The target was SWR1-complex protein 7 (SWC7) from Kluyveromyces lactis.

Target sequence: MSTQNDSIALLLLQITLYHQQELAHADSSLSLDELLVEPIVDNTVVEKFTSHSMVQIYAPELAPLNIRSIKGLISDLFTNTNIQEPKNLITLANHYYSERLNYLQEEKIPELIQQMKDEYRKLAE

Starting antibody Fv, with heavy (HC) and light (LC) chains each numbered sequentially: VH: EVQLVESGGGLVQPGGSLRLSCAASGFTFSSYNMNWVRQAPGKGLEWVSYISSDSDWIYYADSVKGRFTISRDNAKNSLSLQMNSLRDEDTAVYYCARESTSVTGWLHEYYGMDVWGQGTTVTVSS VL: DIQMTQSPSSVSASVGDRVTITCRASQGIRSWLAWYQQKPGKAPKFLIYKASSLQSGVPSRFSGSGSGTDFTLTISSLQPEDFATYYCQQAYRYPYTFGGGTKVEIK

Predicted starting complex, target first:
């Protein structure tokens, strides 16, 4: 799985999660606990996600997506993410955060360390 | 240092208009939600309006809805309050205030207003 | 809207006394309650957030407690610089609302 896909999934989950908090903060009839399981997705979520620099730079194919497609992406995260905990926006976000950390620790940081060693060796001679 | 400085207060007749400004410095203004809070002479504090860091969420007290408009310009580090159709009961010191929040386990926690300006006085009188 | 009822409206106390101020919300606000100190002619100063957490630089003689609907600010040993009006504020839902204030007068 591409590390960019994990970061993009986490971004979408963060934007969606914050939106649910603001909805519940403004409207006493909305329960945050229920929204974490069945989030309300409107154009604000879509615009924040599709205009975000991470999407524009690393996933430009997602920038023209409409609200139906973004709802589909969120539904796919709920359906396709295999975790042991009950699924909600928080447990899904924890999953993708952990996947990103694992990539950084096991692949990216060792690669950068090797590049630094190579550059340091060149400067010493 | 973190600082908020209000300006634009003054004397205005009922039905008039006034625009308040708040200049922010010493922190990343675009990362913070902002509020206006007012205090009538000899009275307590009254929340007036809120705007989120990206301007996506804007709320008003019922007493000012339809008459006041909050806005921000993150490039200029400024918060504004356009006040129209002013009434005697709008007479107050107006403070701009920075909201304090934190994130715990992906959830935002709303703490209150940790930085306040010294206020600007609005007097609505014939 | 969530109404915040603050009591007493004023208290007169001597240096060294323990002062207790209460704040009651008209509905549950969990722990989303802030306390402010305001001296005459000055802007409010942020004292306590999340009902019981002290803001940086606030003396340890200030403490907050409570959750749900009933909250308390305590000054364990009143000092001359604590002469001020104190406000509670709920940060649970818009519109944000303040208590009516408690004026603390030294002796």
């Amino acid at each position: 799985m591409s590390t960019q896909n994990d970061s993009i999934a986490l971004l979408l989950l963060q934007i969606t999660l914050y939106h649910q908090q603001e909805l519940a903060h403004a409207d006493s009839s909305l329960s945050l606990d229920e929204l974490l399981v069945e989030p309300i997705v409107d154009n604000t979520v879509v615009e924040k996600f599709t205009s975000h620099s991470m999407v524009q730079i690393y996933a430009p194919e997602l920038a023209p997506l409409n609200i139906r497609s973004i709802k589909g992406l969120i539904s796919d995260l709920f359906t396709n993410t295999n975790i042991q905990e009950p699924k909600n926006l928080i447990t899904l976000a924890n999953h993708y955060y952990s996947e990103r950390l694992n990539y950084l620790q096991e692949e990216k940081i060792p690669e950068l360390i090797q590049q630094m060693k190579d550059e340091y060796r060149k400067l010493a001679e | 240092e973190v600082q908020l400085v209000e300006s634009g207060g003054g004397l205005v007749q009922p039905g008039g208009s006034l625009r308040l400004s708040c200049a922010a410095s010493g922190f990343t203004f675009s990362s913070y939600n902002m509020n206006w809070v007012r205090q009538a002479p000899g009275k307590g504090l009254e929340w007036v309006s809120y705007i989120s860091s990206d301007s996506d969420w804007i709320y008003y007290a019922d007493s000012v809805k339809g008459r006041f408009t909050i806005s921000r310009d993150n490039a200029k580090n400024s918060l504004s309050l356009q006040m129209n159709s002013l009434r005697d009961e709008d007479t107050a010191v107006y403070y701009c205030a920075r909201e304090s929040t934190s994130v715990t386990g992906w959830l935002h926690e709303y703490y209150g207003m940790d930085v306040w300006g010294q206020g600007t006085t609005v007097t609505v009188s014939s | 809207d969530i109404q915040m009822t603050q009591s007493p409206s004023s208290v007169s106390a001597s240096v060294g006394d323990r002062v207790t101020i209460t704040c009651r919300a008209s509905q549950g606000i969990r722990s989303w309650l802030a306390w402010y100190q305001q001296k005459p002619g000055k802007a409010p100063k942020f004292l306590i957030y999340k009902a019981s957490s002290l803001q940086s630089g606030v003396p340890s003689r200030f403490s907050g407690s409570g959750s749900g609907t009933d909250f308390t600010l305590t000054i364990s040993s009143l000092q001359p610089e604590d002469f001020a009006t104190y406000y509670c504020q709920q940060a649970y839902r818009y519109p944000y609302t303040f208590g009516g204030g408690t004026k603390v007068e030294i002796k």

All structures and binding effects described here were computed, not measured.

## Variant 1

The variant with HC W57→Y and LC Y94→W was predicted to bind about as tightly as the starting design, which remained the running best. HC Y57 kept tryptophan's contacts with target H19 and E22, exchanged L23 for Y18, and hydrogen-bonded to H19. LC W94 still lay against target H25 and A26 but lost the hydrogen bonds to E22 and the H25 backbone, while LC Y96 lost its bond to H25. A gain at one site may have offset a loss at the other.

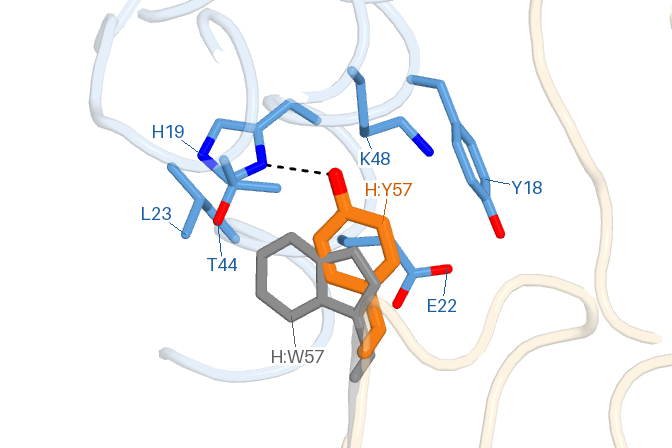
HC W57→Y, with the old side chain gray, the new one orange, and target residues including Y18, H19, E22 and L23 blue. Throughout, dashed lines are the polar contacts of just the one model drawn; some don't hold up in repeat predictions, and the text doesn't count them.

## Variant 2

Following HC H108→Q, the target was predicted to be bound about as well as by the running best, and the edit was not kept. In this CDR-H3 position, glutamine reproduced histidine's contact with target Y18 and its backbone hydrogen bond to Q21.

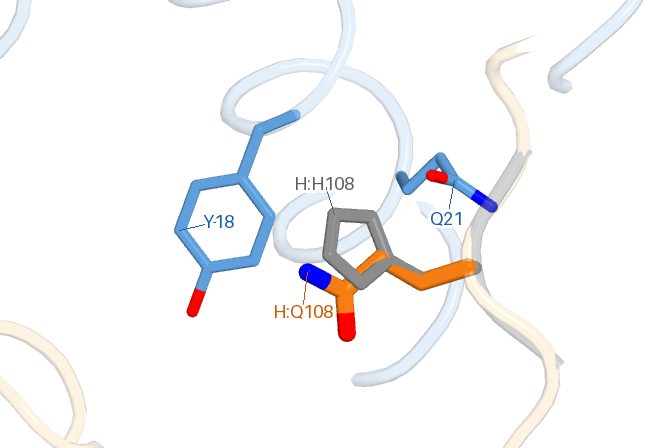
HC H108→Q beside target Y18 and Q21.

## Variant 3

Combining HC W57→Y and HC H108→Q was expected to improve binding, and the pair entered the running best. In CDR-H2, Y57 again gave up target L23, reached Y18 and hydrogen-bonded to H19, this time also touching T44. HC Q108 preserved the histidine's contacts, and LC Y96 settled against target H25. Since glutamine alone had been neutral, tyrosine appeared useful in this background, perhaps because it offered both a ring and a hydroxyl to a partly polar helix face.

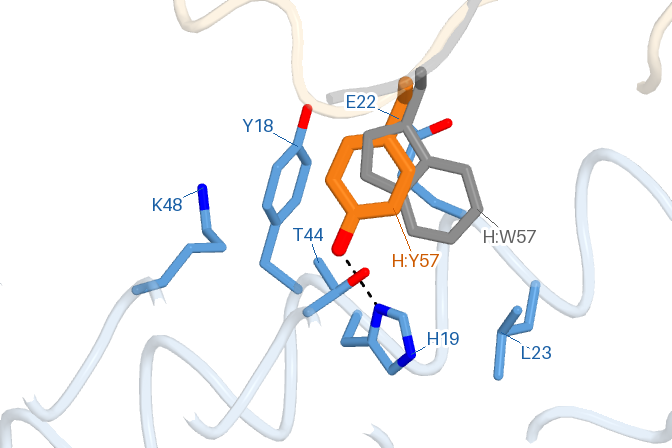
HC W57→Y among target Y18, H19, E22, L23 and T44.

## Variant 4

The variant with HC L107→H and LC A91→Y was predicted to bind far less tightly than the running best and was dropped. HC L107 had nestled against target L17, Q21 and I90, whereas histidine only grazed L17 and Q21. LC Y91 gained a backbone hydrogen bond to target H25, which alanine had scarcely reached.

Nearby, HC Q108 and Y110 lost their bonds to target Q21 and E22, while HC Y50 gained bonds to Y18 and E22. A polar ring probably suited the largely hydrophobic patch poorly, although the added bulk at LC 91 could also have been responsible.

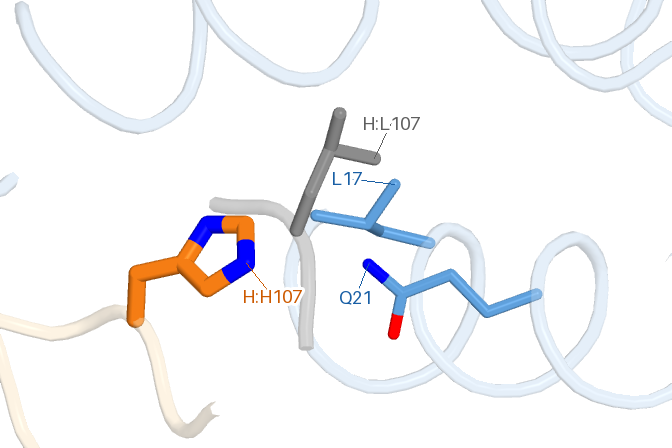
HC L107→H near target L17 and Q21, with the old binder superimposed on the new pose.

## Variant 5

Following HC Q108→H and LC K50→A, predicted binding was slightly worse than for the running best, so neither edit stayed. Histidine retained the interactions with target Y18 and Q21 and added packing against Q21. Neither residue at LC 50 touched the target consistently. The contacts did not explain the decline.

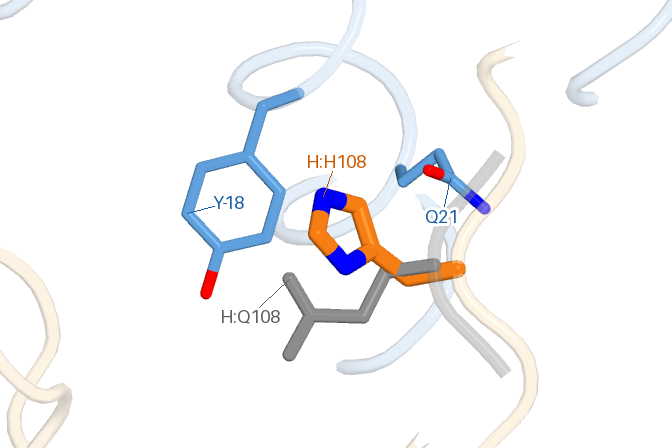
HC Q108→H beside target Y18 and Q21.

## Variant 6

HC W106→I with HC Y110→H was expected to weaken binding, and both were discarded. HC W106 had spanned target L10, Q14, L17, A93 and Y97 and hydrogen-bonded to N94. Isoleucine, smaller and lacking a side-chain donor, reached only L17, A93 and Y97. HC H110 maintained tyrosine's interactions with target E22 and H25, while HC L107 slipped off Q21. These changes pointed to the missing indole as the likelier cause, though neither edit was tested alone.

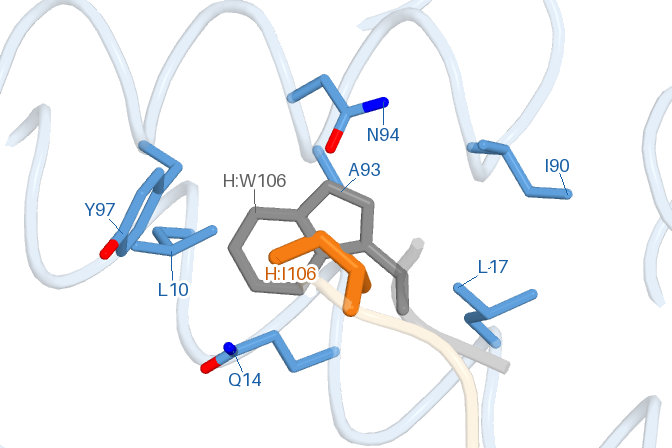
HC W106→I with target L10, Q14, L17, A93, N94 and Y97.

## Variant 7

The variant with HC Y110→W and LC Y92→N was predicted to bind more tightly than the running best and replaced it. HC W110 traded tyrosine's hydrogen bond to target E22 for broader packing across Q21, E22 and H25, and HC Y50 picked up a bond to E22. LC N92 retained the bond to target H25, which came from the binder's backbone and so did not require tyrosine. The larger ring at HC 110 plausibly covered this helix surface better.

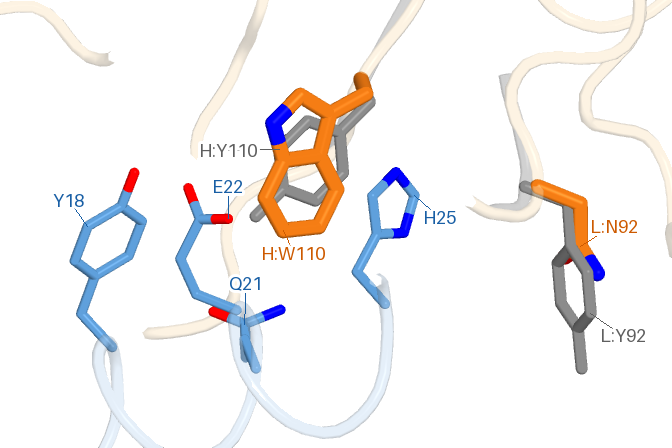
HC Y110→W and LC Y92→N around target Y18, Q21, E22 and H25.

## Variant 8

Following HC W110→Y, the target was predicted to be bound slightly less well than by the running best, so tryptophan stayed. Tyrosine recovered its bond to target E22 and still touched H25, but no longer covered Q21 and E22. HC Y50 lost its E22 bond, while HC W106 gained contact with target L17. This lone reversion supported a modest benefit from tryptophan itself.

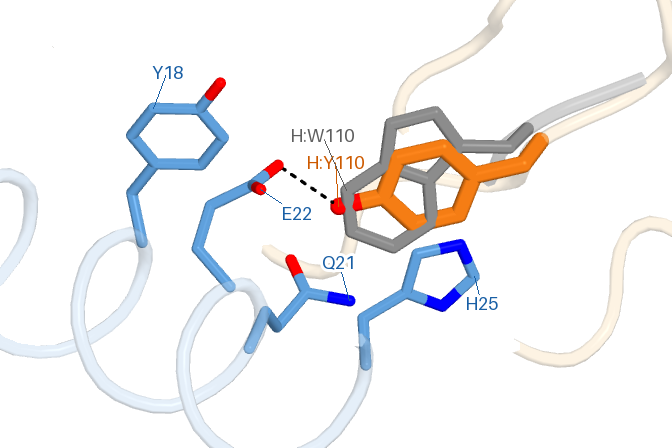
HC W110→Y facing target Y18, Q21, E22 and H25.

## Variant 9

LC A91→S with LC N92→H was expected to leave binding much as it was, and the running best stood. Both new CDR-L3 residues made backbone hydrogen bonds to target H25, a gain only at position 91, but LC Y96 lost its own bond to H25. HC W106 added interactions with target L17 and Q21, and LC R93 bonded to S28, while HC W110 lost contact with E22. The exchanges appeared to cancel.

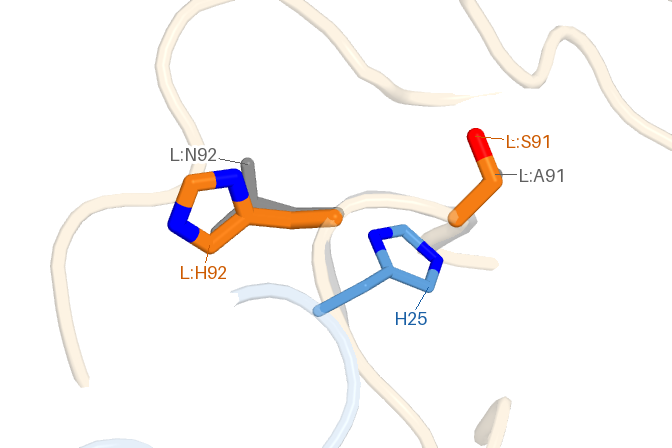
LC N92→H and LC A91→S next to target H25.

## Variant 10

The variant with HC E99→D and LC N92→H was predicted to bind about as tightly as the running best and was not adopted. Neither acid at HC 99 made lasting target contact, and LC H92 preserved the backbone bond to target H25. HC W106 gained interactions with target L17, Q21 and I90, possibly balancing the loss of Q21 packing by HC L107 and W110 and of the HC Y50 bond to E22.

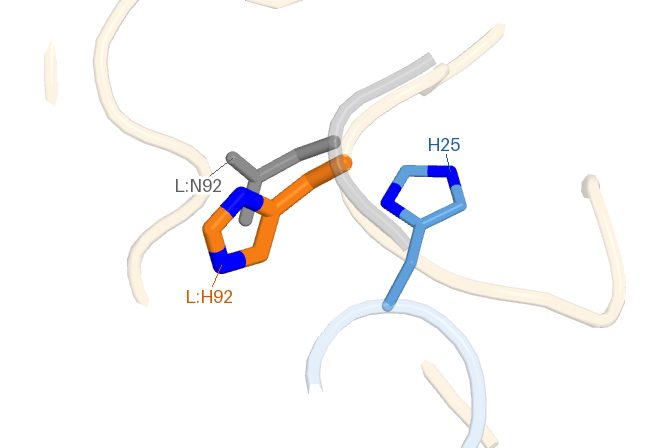
LC N92→H next to target H25.

## Variant 11

Following HC S52→N and LC N92→H, predicted binding was slightly better than for the running best, and both edits were carried forward. HC S52 had brushed target Y18, and the longer asparagine also brushed E22. LC H92 made the same backbone bond to target H25 as before. Histidine had brought no net gain with other partners, which hinted at a role for asparagine, but neither edit was isolated and such faint contacts explained little.

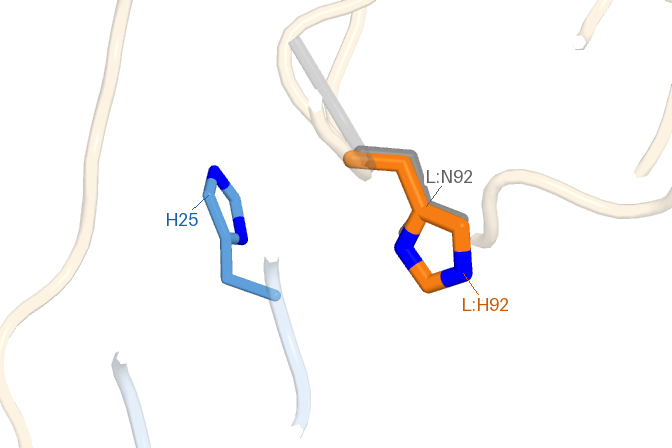
LC N92→H beside target H25.

## Variant 12

Together, HC N52→S, HC E99→D and LC H92→N were expected to weaken binding slightly, and none was kept. HC S52 lost the faint contact with target E22, HC D99 had no stable target partner, and LC N92 retained the backbone bond to H25. HC Y50 and W110 also lost their interactions with target E22, and HC L107 left L17. The result was consistent with a small benefit from the preceding pair, though the aspartate could have contributed.

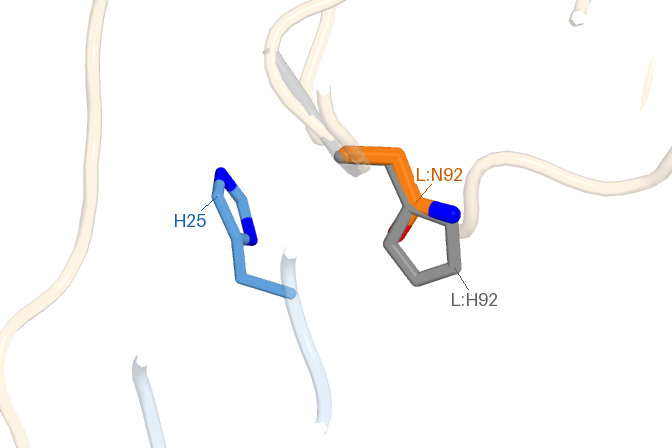
LC H92→N beside target H25.

## Variant 13

The variant with HC S31→D, HC E99→D and LC A91→S was predicted to bind about as tightly as the running best, which was retained. Neither HC position engaged the target steadily before or after. LC S91 added a backbone bond to target H25, and HC W106 gained interactions with L17 and Q21. These may have compensated for HC Y50 and W110 releasing target E22 and HC L107 releasing L17.

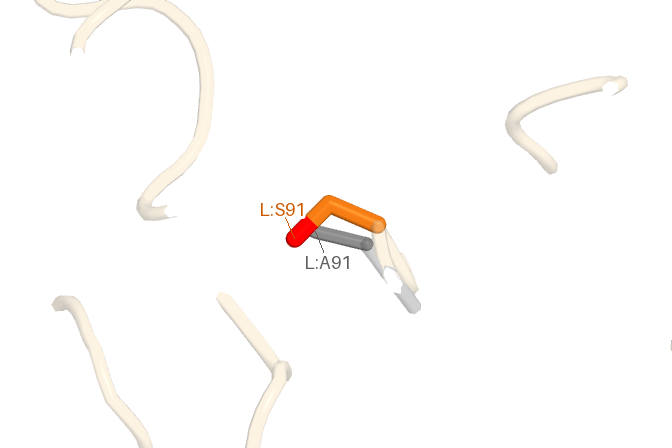
LC A91→S, with no target residue near enough to be drawn.

## Variant 14

Following LC Y96→S, the target was predicted to be bound less well than by the running best, so tyrosine stayed. It had both rested against and hydrogen-bonded to target H25, whereas serine was apparently too short for any steady contact. HC N52 gained a bond to target Y18, but HC Y50 lost its E22 bond and HC W110 lost its packing against Q21 and E22. This suggested that LC Y96 also supported neighbouring HC contacts.

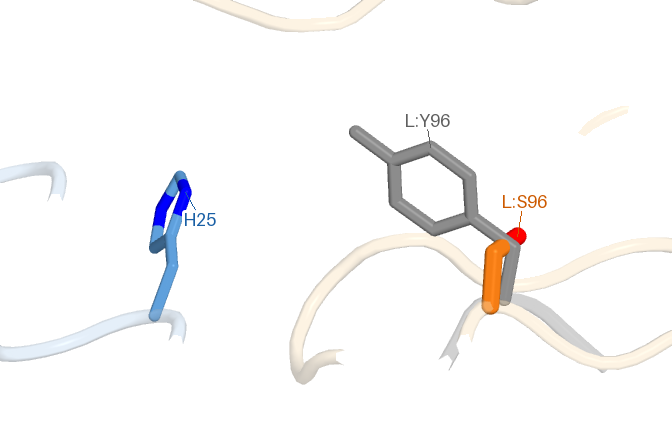
LC Y96→S near target H25.

## The resulting design

Variant 11 was the overall best, carrying HC S52→N, W57→Y, H108→Q and Y110→W, plus LC Y92→H. It was predicted to bind far better than the start, with a confidently modelled interface.

Final sequence: VH: EVQLVESGGGLVQPGGSLRLSCAASGFTFSSYNMNWVRQAPGKGLEWVSYINSDSDYIYYADSVKGRFTISRDNAKNSLSLQMNSLRDEDTAVYYCARESTSVTGWLQEWYGMDVWGQGTTVTVSS VL: DIQMTQSPSSVSASVGDRVTITCRASQGIRSWLAWYQQKPGKAPKFLIYKASSLQSGVPSRFSGSGSGTDFTLTISSLQPEDFATYYCQQAHRYPYTFGGGTKVEIK

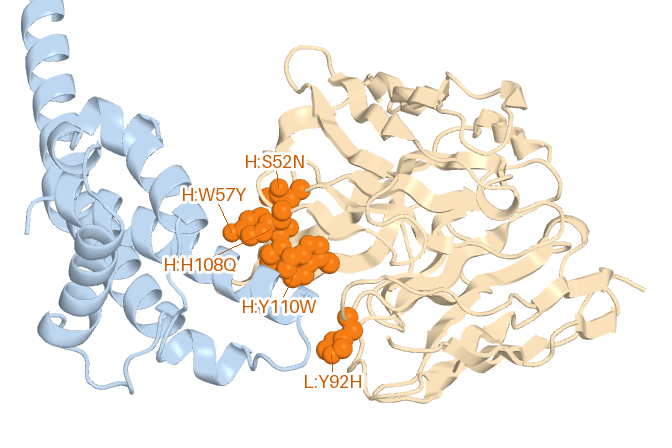
The final complex, with the target pale blue, the binder pale orange, and side chains differing from the start as orange spheres.

## What the predictions favored

In CDR-H3, the predictions favored large hydrophobic side chains: HC W106 reaching from target L10 to Y97 and bonding to N94, HC L107 against L17 and I90, and HC W110 over Q21, E22 and H25. Polar target residues suited tyrosines able to both pack and hydrogen-bond: HC Y57 at H19, in combination with HC Q108, and LC Y94 and Y96 around E22 and H25. HC D54 and D56 formed salt bridges with target K48, although alternatives were never tested.

LC 92 bonded through its backbone and accepted several side chains, with a slight predicted edge for histidine paired with HC N52. Acidic replacements at HC 31 and 99 brought no evident benefit. The predictions argued against shrinking LC Y96 to serine, against HC W106→I with HC Y110→H, and most strongly against HC L107→H with LC A91→Y.